Side-chain recognition between a minibinder and a HigB family toxin

The target is a type II toxin-antitoxin system HigB family toxin from Bacteroidota, or possibly one domain of it: MKVHLIKESTIDRFTLDHARSKSSFDEWLKKLKTAIWHSPADIRGSYPAADLLGNGSDRVIFDIGGNNYHMVCKYFFGPNRVHLSICWIGTHAEYTHLCRRGLQYPIYIY

The starting minibinder has 65 residues: MKLKLTKEQLEEYEEIKEIIKDPGNKEIFISAFLDPDSDFSDSSLLKFLKKRLDEDEFKELFINN

Folding the sequences together gives this model.
């Protein structure tokens, strides 16, 4: 199934504030456009470093630009397509802080 | 409102109705719908709706159906 990224402009806003991240996010987006996923496990086929959070969260963490940036997404596998929502983006330091508070599970940005 | 949707668009509509049962996802979808920088190039349904509906009509389509 093809992947529909719900609000790509969230990435655009982050890269405007973090210009060094732009090429890494462009690479991530290029790979997403050709991704075909039938289950959450296929996410790791496209992004081997991705971290599936489990616990019924339907959340995955992507490493962007190596260990420099992290993006928290929530997935939904429909009958014909995968929908992917961006819940949070930040630097590694911000991600470490987020996880110390357990916020990787409930957080949303809009 | 009277919209004629393709079979693919109707299937996507039903998927989105399930997705937005999560309040956080609902707000992300509304935010994306209202964002002038979002074109929904990967969604035939949302691209079609964004050209035709205002915010209240969009919410009504998913809340009351």
């Amino acid at each position: 199934m093809k992947v529909h990224l719900i609000k790509e402009s969230t990435i655009d806003r982050f890269t405007l504030d973090h210009a060094r991240s732009k090429s890494s996010f462009d690479e991530w987006l290029k790979k997403l456009k050709t991704a075909i996923w039938h289950s959450p496990a296929d996410i790791r086929g496209s992004y081997p470093a991705a971290d599936l959070l489990g616990n019924g969260s339907d959340r995955v963490i992507f490493d962007i630009g190596g260990n420099n940036y992290h993006m928290v997404c929530k997935y939904f596998f429909g009958p014909n397509r995968v929908h992917l929502s961006i819940c949070w983006i930040g630097t590694h330091a911000e991600y470490t802080h987020l996880c110390r508070r357990g916020l990787q599970y409930p957080i949303y940005i809009y | 409102m009277k919209l004629k949707l393709t079979k693919e668009q109707l299937e996507e509509y039903e998927e989105i109705k399930e997705i937005i049962k999560d309040p956080g996802n609902k707000e992300i979808f509304i935010s994306a719908f209202l964002d002038p920088d979002s074109d929904f190039s990967d969604s035939s349904l949302l691209k079609f709706l964004k050209k035709r509906l205002d915010e209240d009509e969009f919410k009504e389509l998913f809340i009351n159906n």

The site spans target strands bearing His4, Ile6, Lys74, Phe76, His83 and Ser85, a helix bearing Glu8, Ser9 and Arg13, and loops bearing Lys7, Asn80, Arg81, Tyr108 and Tyr110. The binder meets it with its first two helices and the loop after each. All structures here are predicted, and every outcome is computed from the modelled interface rather than measured. Each design makes swaps in the running best, initially the starting binder, and is compared with it.

1. With p.Gly24Phe and p.Asp42Gln, predicted affinity decreases sharply. In the starting binder, Gly24 of helix 2 grazes target Tyr108 and Tyr110, while loop residue Asp42 contacts target His4 and forms a salt bridge with target Lys33. The variant has no reliable pose, so crowding and lost charge are only possible explanations.

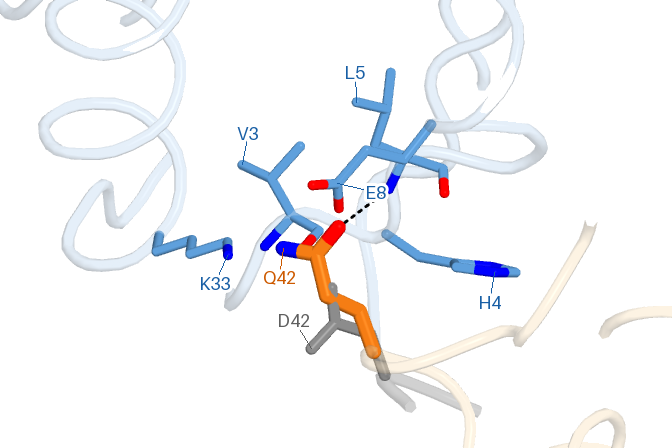
The p.Asp42Gln swap near target His4 and Lys33, with the old side chain gray, the new one orange and target residues blue. Here and below, any dashes link polar atoms that lie close in one sampled model; the text goes by what most predictions agree on, which may be fewer bonds.

2. The pair p.Glu12Arg and p.Ser31Ala is predicted to be strongly deleterious. Binder Glu12 in helix 1 lies against target Arg81, and binder Ser31 in helix 2 hydrogen-bonds to target Lys7. Arginine could repel the target and alanine lacks the bonding hydroxyl, although the variant's placement is uncertain.

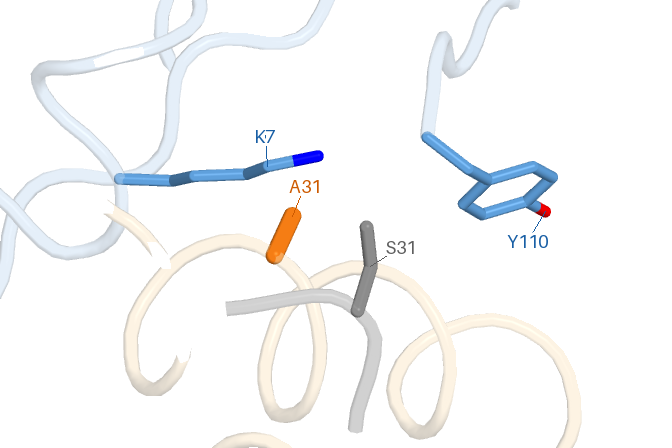
The p.Ser31Ala swap, overlaid on the earlier pose, beside target Lys7 and Tyr110.

3. A design carrying p.Glu15Arg, p.Asp22His and p.Glu27Met underperforms in silico. Binder Glu15 (helix 1) and Asp22 (the following loop) form salt bridges with target Arg81 and Lys74, respectively, and binder Glu27 (helix 2) rests on target Tyr110. No dependable pose emerges, but removing acids opposite basic residues is a plausible cost.

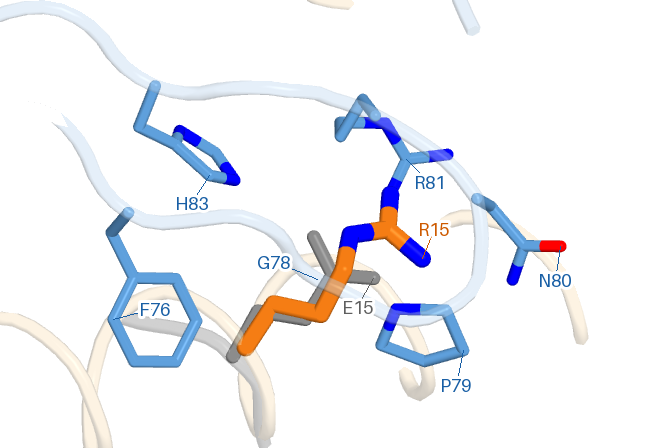
The p.Glu15Arg swap, overlaid on the earlier pose, near target Asn80, Arg81 and His83.

4. With p.Glu8Phe and p.Asp22Phe, the design is much less likely to bind, by the model. Binder Glu8 in helix 1 pairs with target Arg81, while binder Asp22 engages target Lys74 and Tyr108. Phenylalanine can replace neither the salt bridges nor the hydrogen bond, which may explain why the variant cannot be placed reliably.

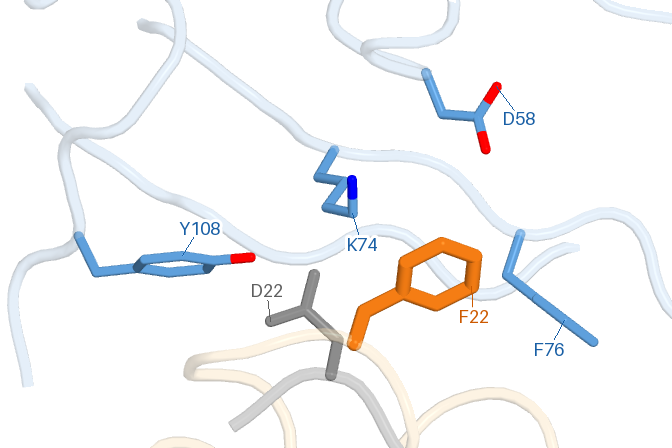
The p.Asp22Phe swap, overlaid on the earlier pose, near target Lys74, Phe76 and Tyr108.

5. Predicted affinity decreases with p.Glu18Asp, p.Asp22Leu and p.Glu27Asp. The shortened acids at binder positions 18 (helix 1) and 27 lose their hold on target Phe76 and Tyr110, respectively. Binder Leu22 gives up the aspartate's polar bonds and only brushes target Phe76. Both reach and polarity may matter.

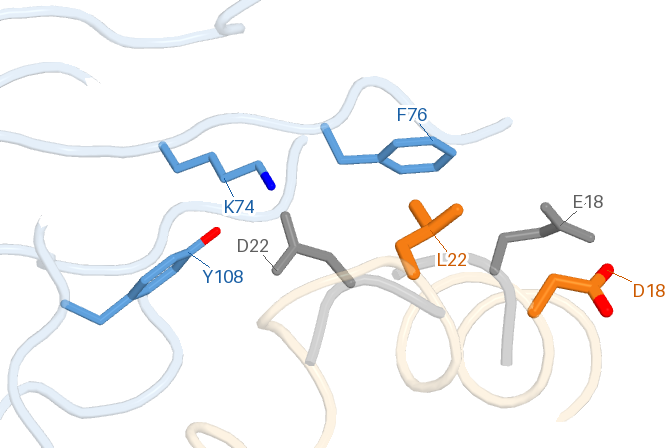
The p.Asp22Leu and p.Glu18Asp swaps with target Lys74, Phe76 and Tyr108.

6. The design with p.Asp22Ile and p.Phe29Leu is predicted to bind more weakly. Binder Ile22 settles against target Lys74 and Phe76, and Leu29 in binder helix 2 keeps the contact with target Ile6. The new packing may not repay the aspartate's lost polar bonds, though losing the aromatic ring could also contribute.

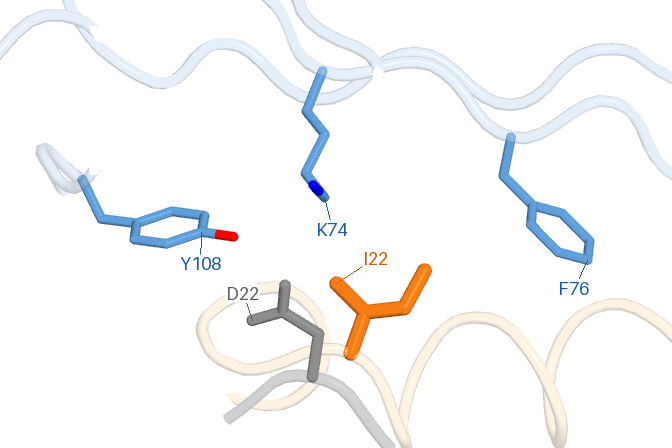
The p.Asp22Ile swap with target Lys74, Phe76 and Tyr108.

7. Together, p.Glu12Asp, p.Ala32Met and p.Ser43Thr are predicted to be highly deleterious. Beforehand, binder Glu12 meets target Arg81, Ala32 in binder helix 2 sits against target Lys7, and binder loop residue Ser43 skims target His4. Methionine may be too large for the alanine's place, but without a trustworthy pose the cause remains open.

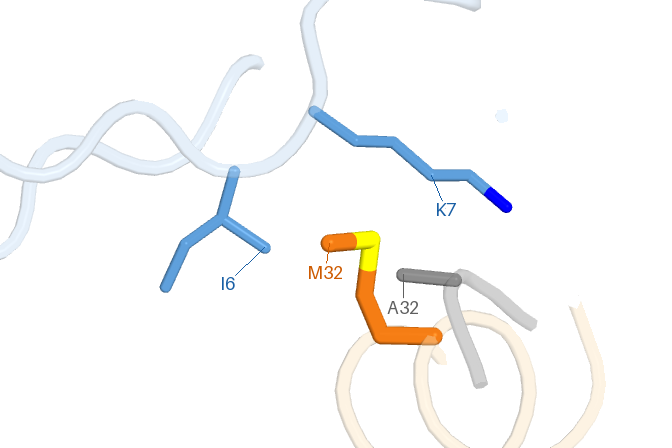
The p.Ala32Met swap beside target Ile6 and Lys7.

8. Combining p.Ile19Arg and p.Asn25Met greatly decreases predicted affinity. Ile19 in binder helix 1 lies on target Phe76 and His83, and Asn25 in binder helix 2 hydrogen-bonds to target Ser85. The new arrangement is uncertain, but burying a charge or forfeiting that bond could each be costly. The starting binder remains the running best.

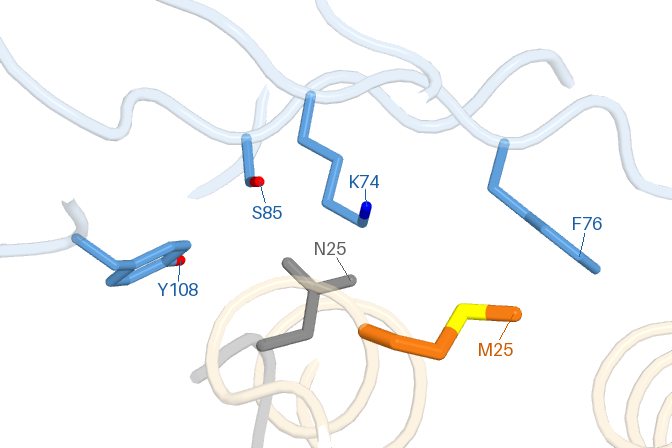
The p.Asn25Met swap among target Lys74, Phe76, Ser85 and Tyr108.

9. With p.Phe29Tyr and p.Ser38Glu, the design is predicted to bind far more tightly and becomes the running best. Binder Tyr29 retains the packing against target Ile6. In the binder loop, Ser38 scarcely reaches the target, whereas Glu38 lies along target Lys7 and hydrogen-bonds to the backbone of target Glu8 and Ser9 and to the Ser9 side chain. These residues begin a helix, where free backbone NH groups suit a carboxylate. Such capping plausibly helps, although the two swaps are not separated here.

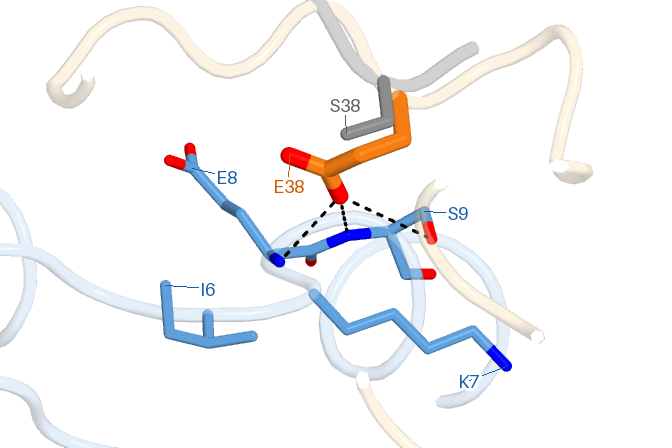
The p.Ser38Glu swap with target Ile6, Lys7, Glu8 and Ser9.

10. The swaps p.Glu15Gln and p.Glu18Ala make binding less likely, by the model. Binder Gln15 hydrogen-bonds to target Asn80 and His83 but lacks the glutamate's salt bridge to target Arg81. Binder Ala18 still touches target Phe76. The lost ion pair is a reasonable suspect, though either swap could be responsible.

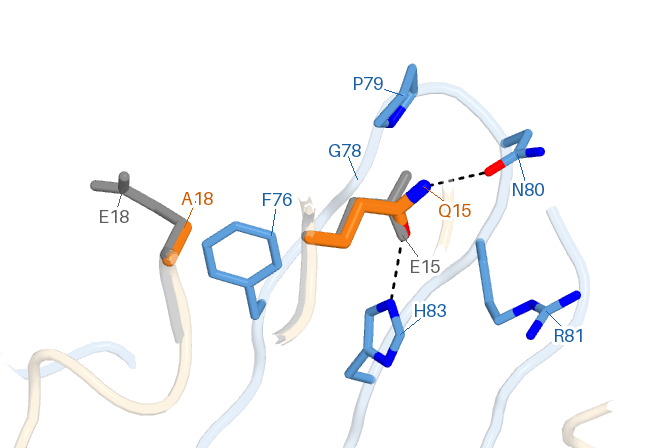
The p.Glu15Gln and p.Glu18Ala swaps near target Phe76, Asn80, Arg81 and His83.

11. On its own, p.Ile19Val is predicted to be beneficial, and it is carried forward. Like isoleucine, valine rests on target Phe76 and His83. Nearby, binder Glu15 gains hydrogen bonds to target Asn80 as binder Glu11 loses its own. The smaller side chain may let helix 1 seat better against that target loop.

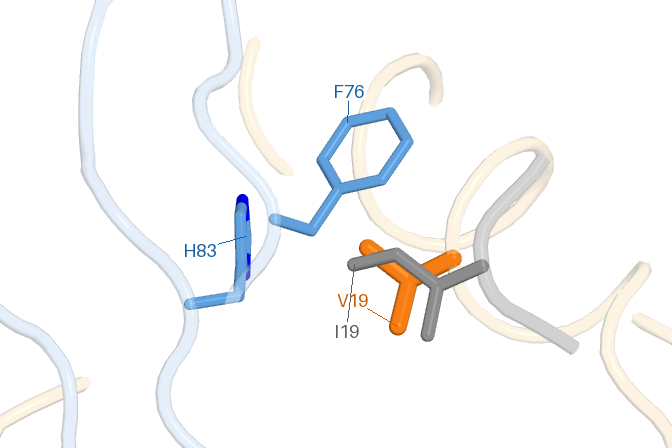
The p.Ile19Val swap beside target Phe76 and His83.

12. The swap p.Asp37Leu is predicted to be neutral, and the running best is unchanged. Binder loop residue Asp37 has only a glancing contact with target Ser9, whereas leucine leans on target Arg13. The added packing may simply offset the removal of an acid near a basic residue.

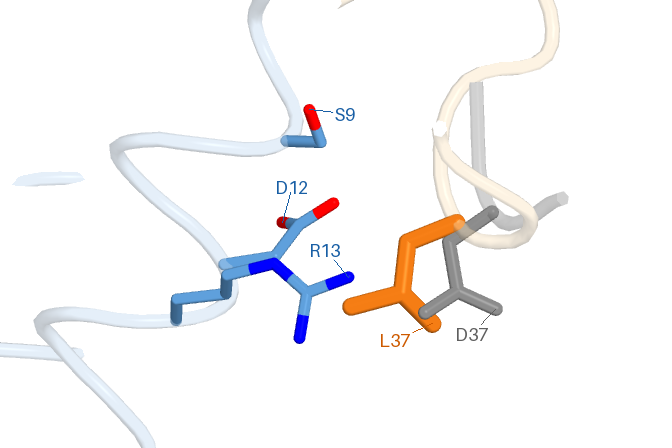
The p.Asp37Leu swap with target Ser9, Asp12 and Arg13.

13. With p.Ala32Leu, the design is predicted to bind far more weakly. Leucine still contacts target Lys7, but binder Ser31 stops packing there, and the distant binder Glu15 loses its salt bridge to target Arg81 as binder Glu12 gains one. Extra bulk seems to shift the binder, consistent with the earlier design containing Met32.

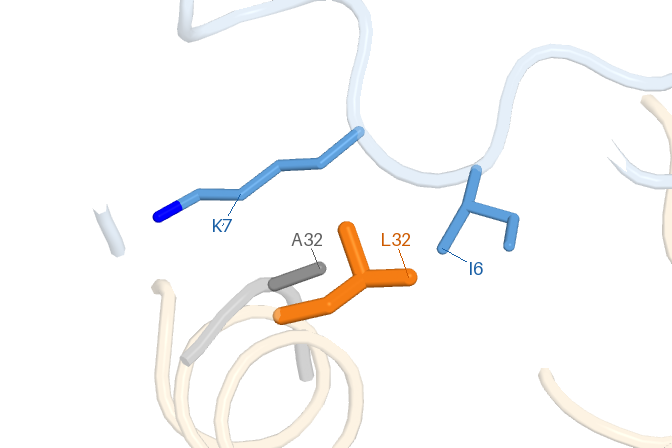
The p.Ala32Leu swap beside target Ile6 and Lys7.

14. The charge reversal p.Glu38Lys decreases predicted affinity. Lysine forms salt bridges with target Glu8 and Asp12 but surrenders the glutamate's hydrogen bonds at the start of the target helix. This single swap suggests that capping the helix is worth more than the new ion pairs.

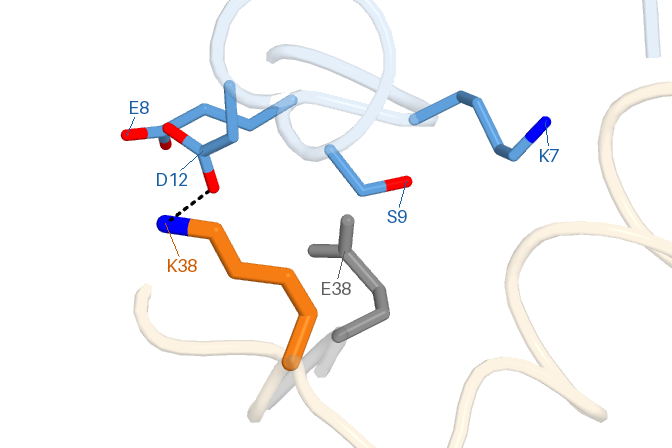
The p.Glu38Lys swap with target Lys7, Glu8, Ser9 and Asp12.

15. A design combining p.Asp37Leu, p.Leu49Val and p.Asp54Thr outperforms the running best in silico and replaces it. Binder Leu37 again meets target Arg13, while binder positions 49 (helix 3) and 54 (a loop) make no lasting target contact before or after. Since p.Asp37Leu alone is predicted to be neutral, the contacts do not explain the gain.

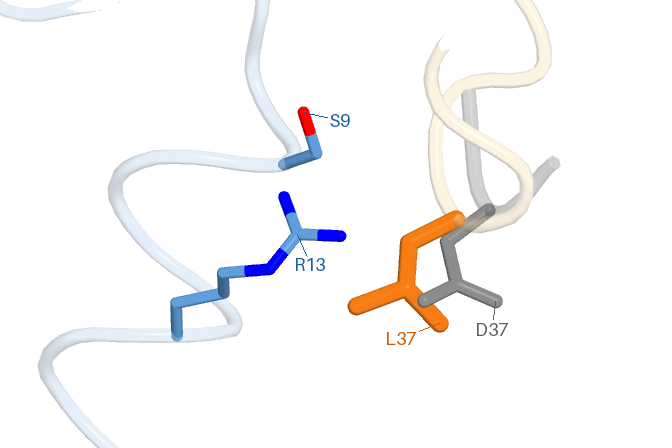
The p.Asp37Leu swap near target Ser9 and Arg13.

16. Predicted affinity is essentially unchanged by p.Asp42Leu, which is not kept. Leucine preserves the bond from the binder backbone to target His4, but trades packing with His4 and a hydrogen bond to the target Leu5 backbone for contact with target Lys33. The backbone bond needs no particular side chain, which may explain the tolerance.

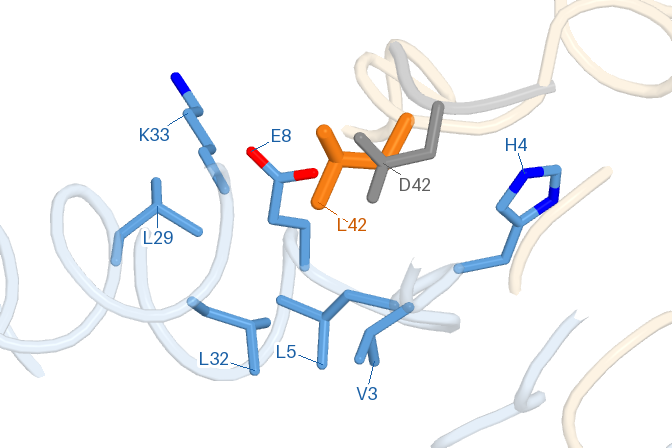
The p.Asp42Leu swap with target His4, Leu5 and Lys33.

17. The design with p.Glu18Trp underperforms in silico and is set aside. Binder Glu18 lies against target Phe76, whereas tryptophan makes only marginal contact with it. The rigid indole apparently fits this spot less well than the flexible glutamate.

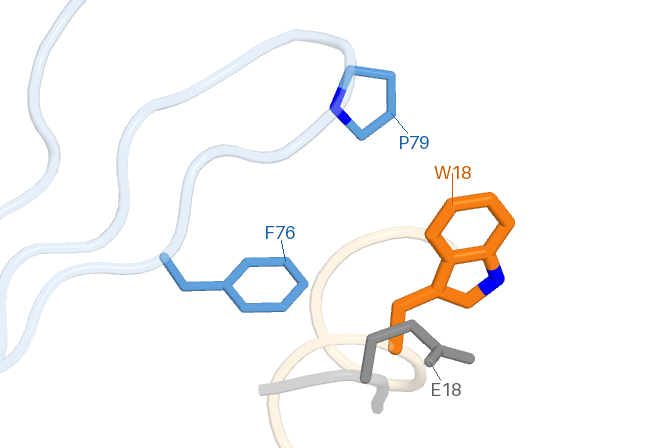
The p.Glu18Trp swap near target Phe76 and Pro79.

The overall best is design 15, which carries p.Ile19Val, p.Phe29Tyr, p.Asp37Leu, p.Ser38Glu, p.Leu49Val and p.Asp54Thr. Its interface is modelled with confidence, and it is predicted to bind far more tightly than the starting binder.

Its sequence is: MKLKLTKEQLEEYEEIKEVIKDPGNKEIYISAFLDPLEDFSDSSLLKFVKKRLTEDEFKELFINN

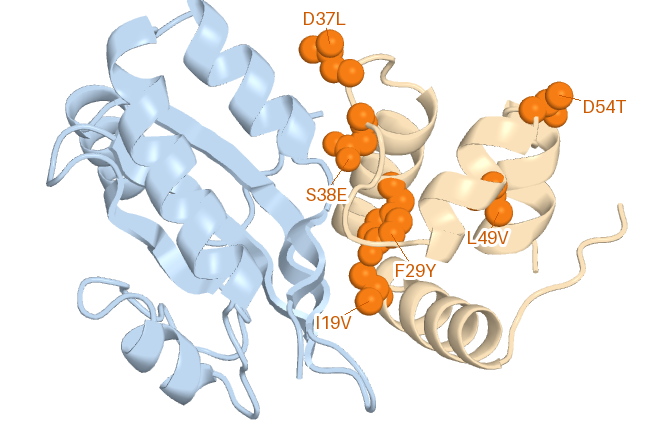
The final complex, with the target pale blue, the binder pale orange and side chains that differ from the start as orange spheres.

Against this target, the predictions favor well-placed acids on the binder: Glu38 to cap the target helix at Glu8 and Ser9, Glu15 to engage target Asn80, Arg81 and His83, and Asp22 to bond with target Tyr108. The evidence for positions 15 and 22 comes only from combined swaps. The predictions also favor compact nonpolar binder residues, with Val19 on target Phe76 and His83 and Ala32 against target Lys7. Binder Tyr29 covers target Ile6, though its separate contribution is untested, and binder positions 37 and 42 tolerate leucine. The changes to avoid, by the model, are bulk at binder position 32, tryptophan at 18, lysine at 38 and, more tentatively, removal of the acids facing target Arg81 and Lys74.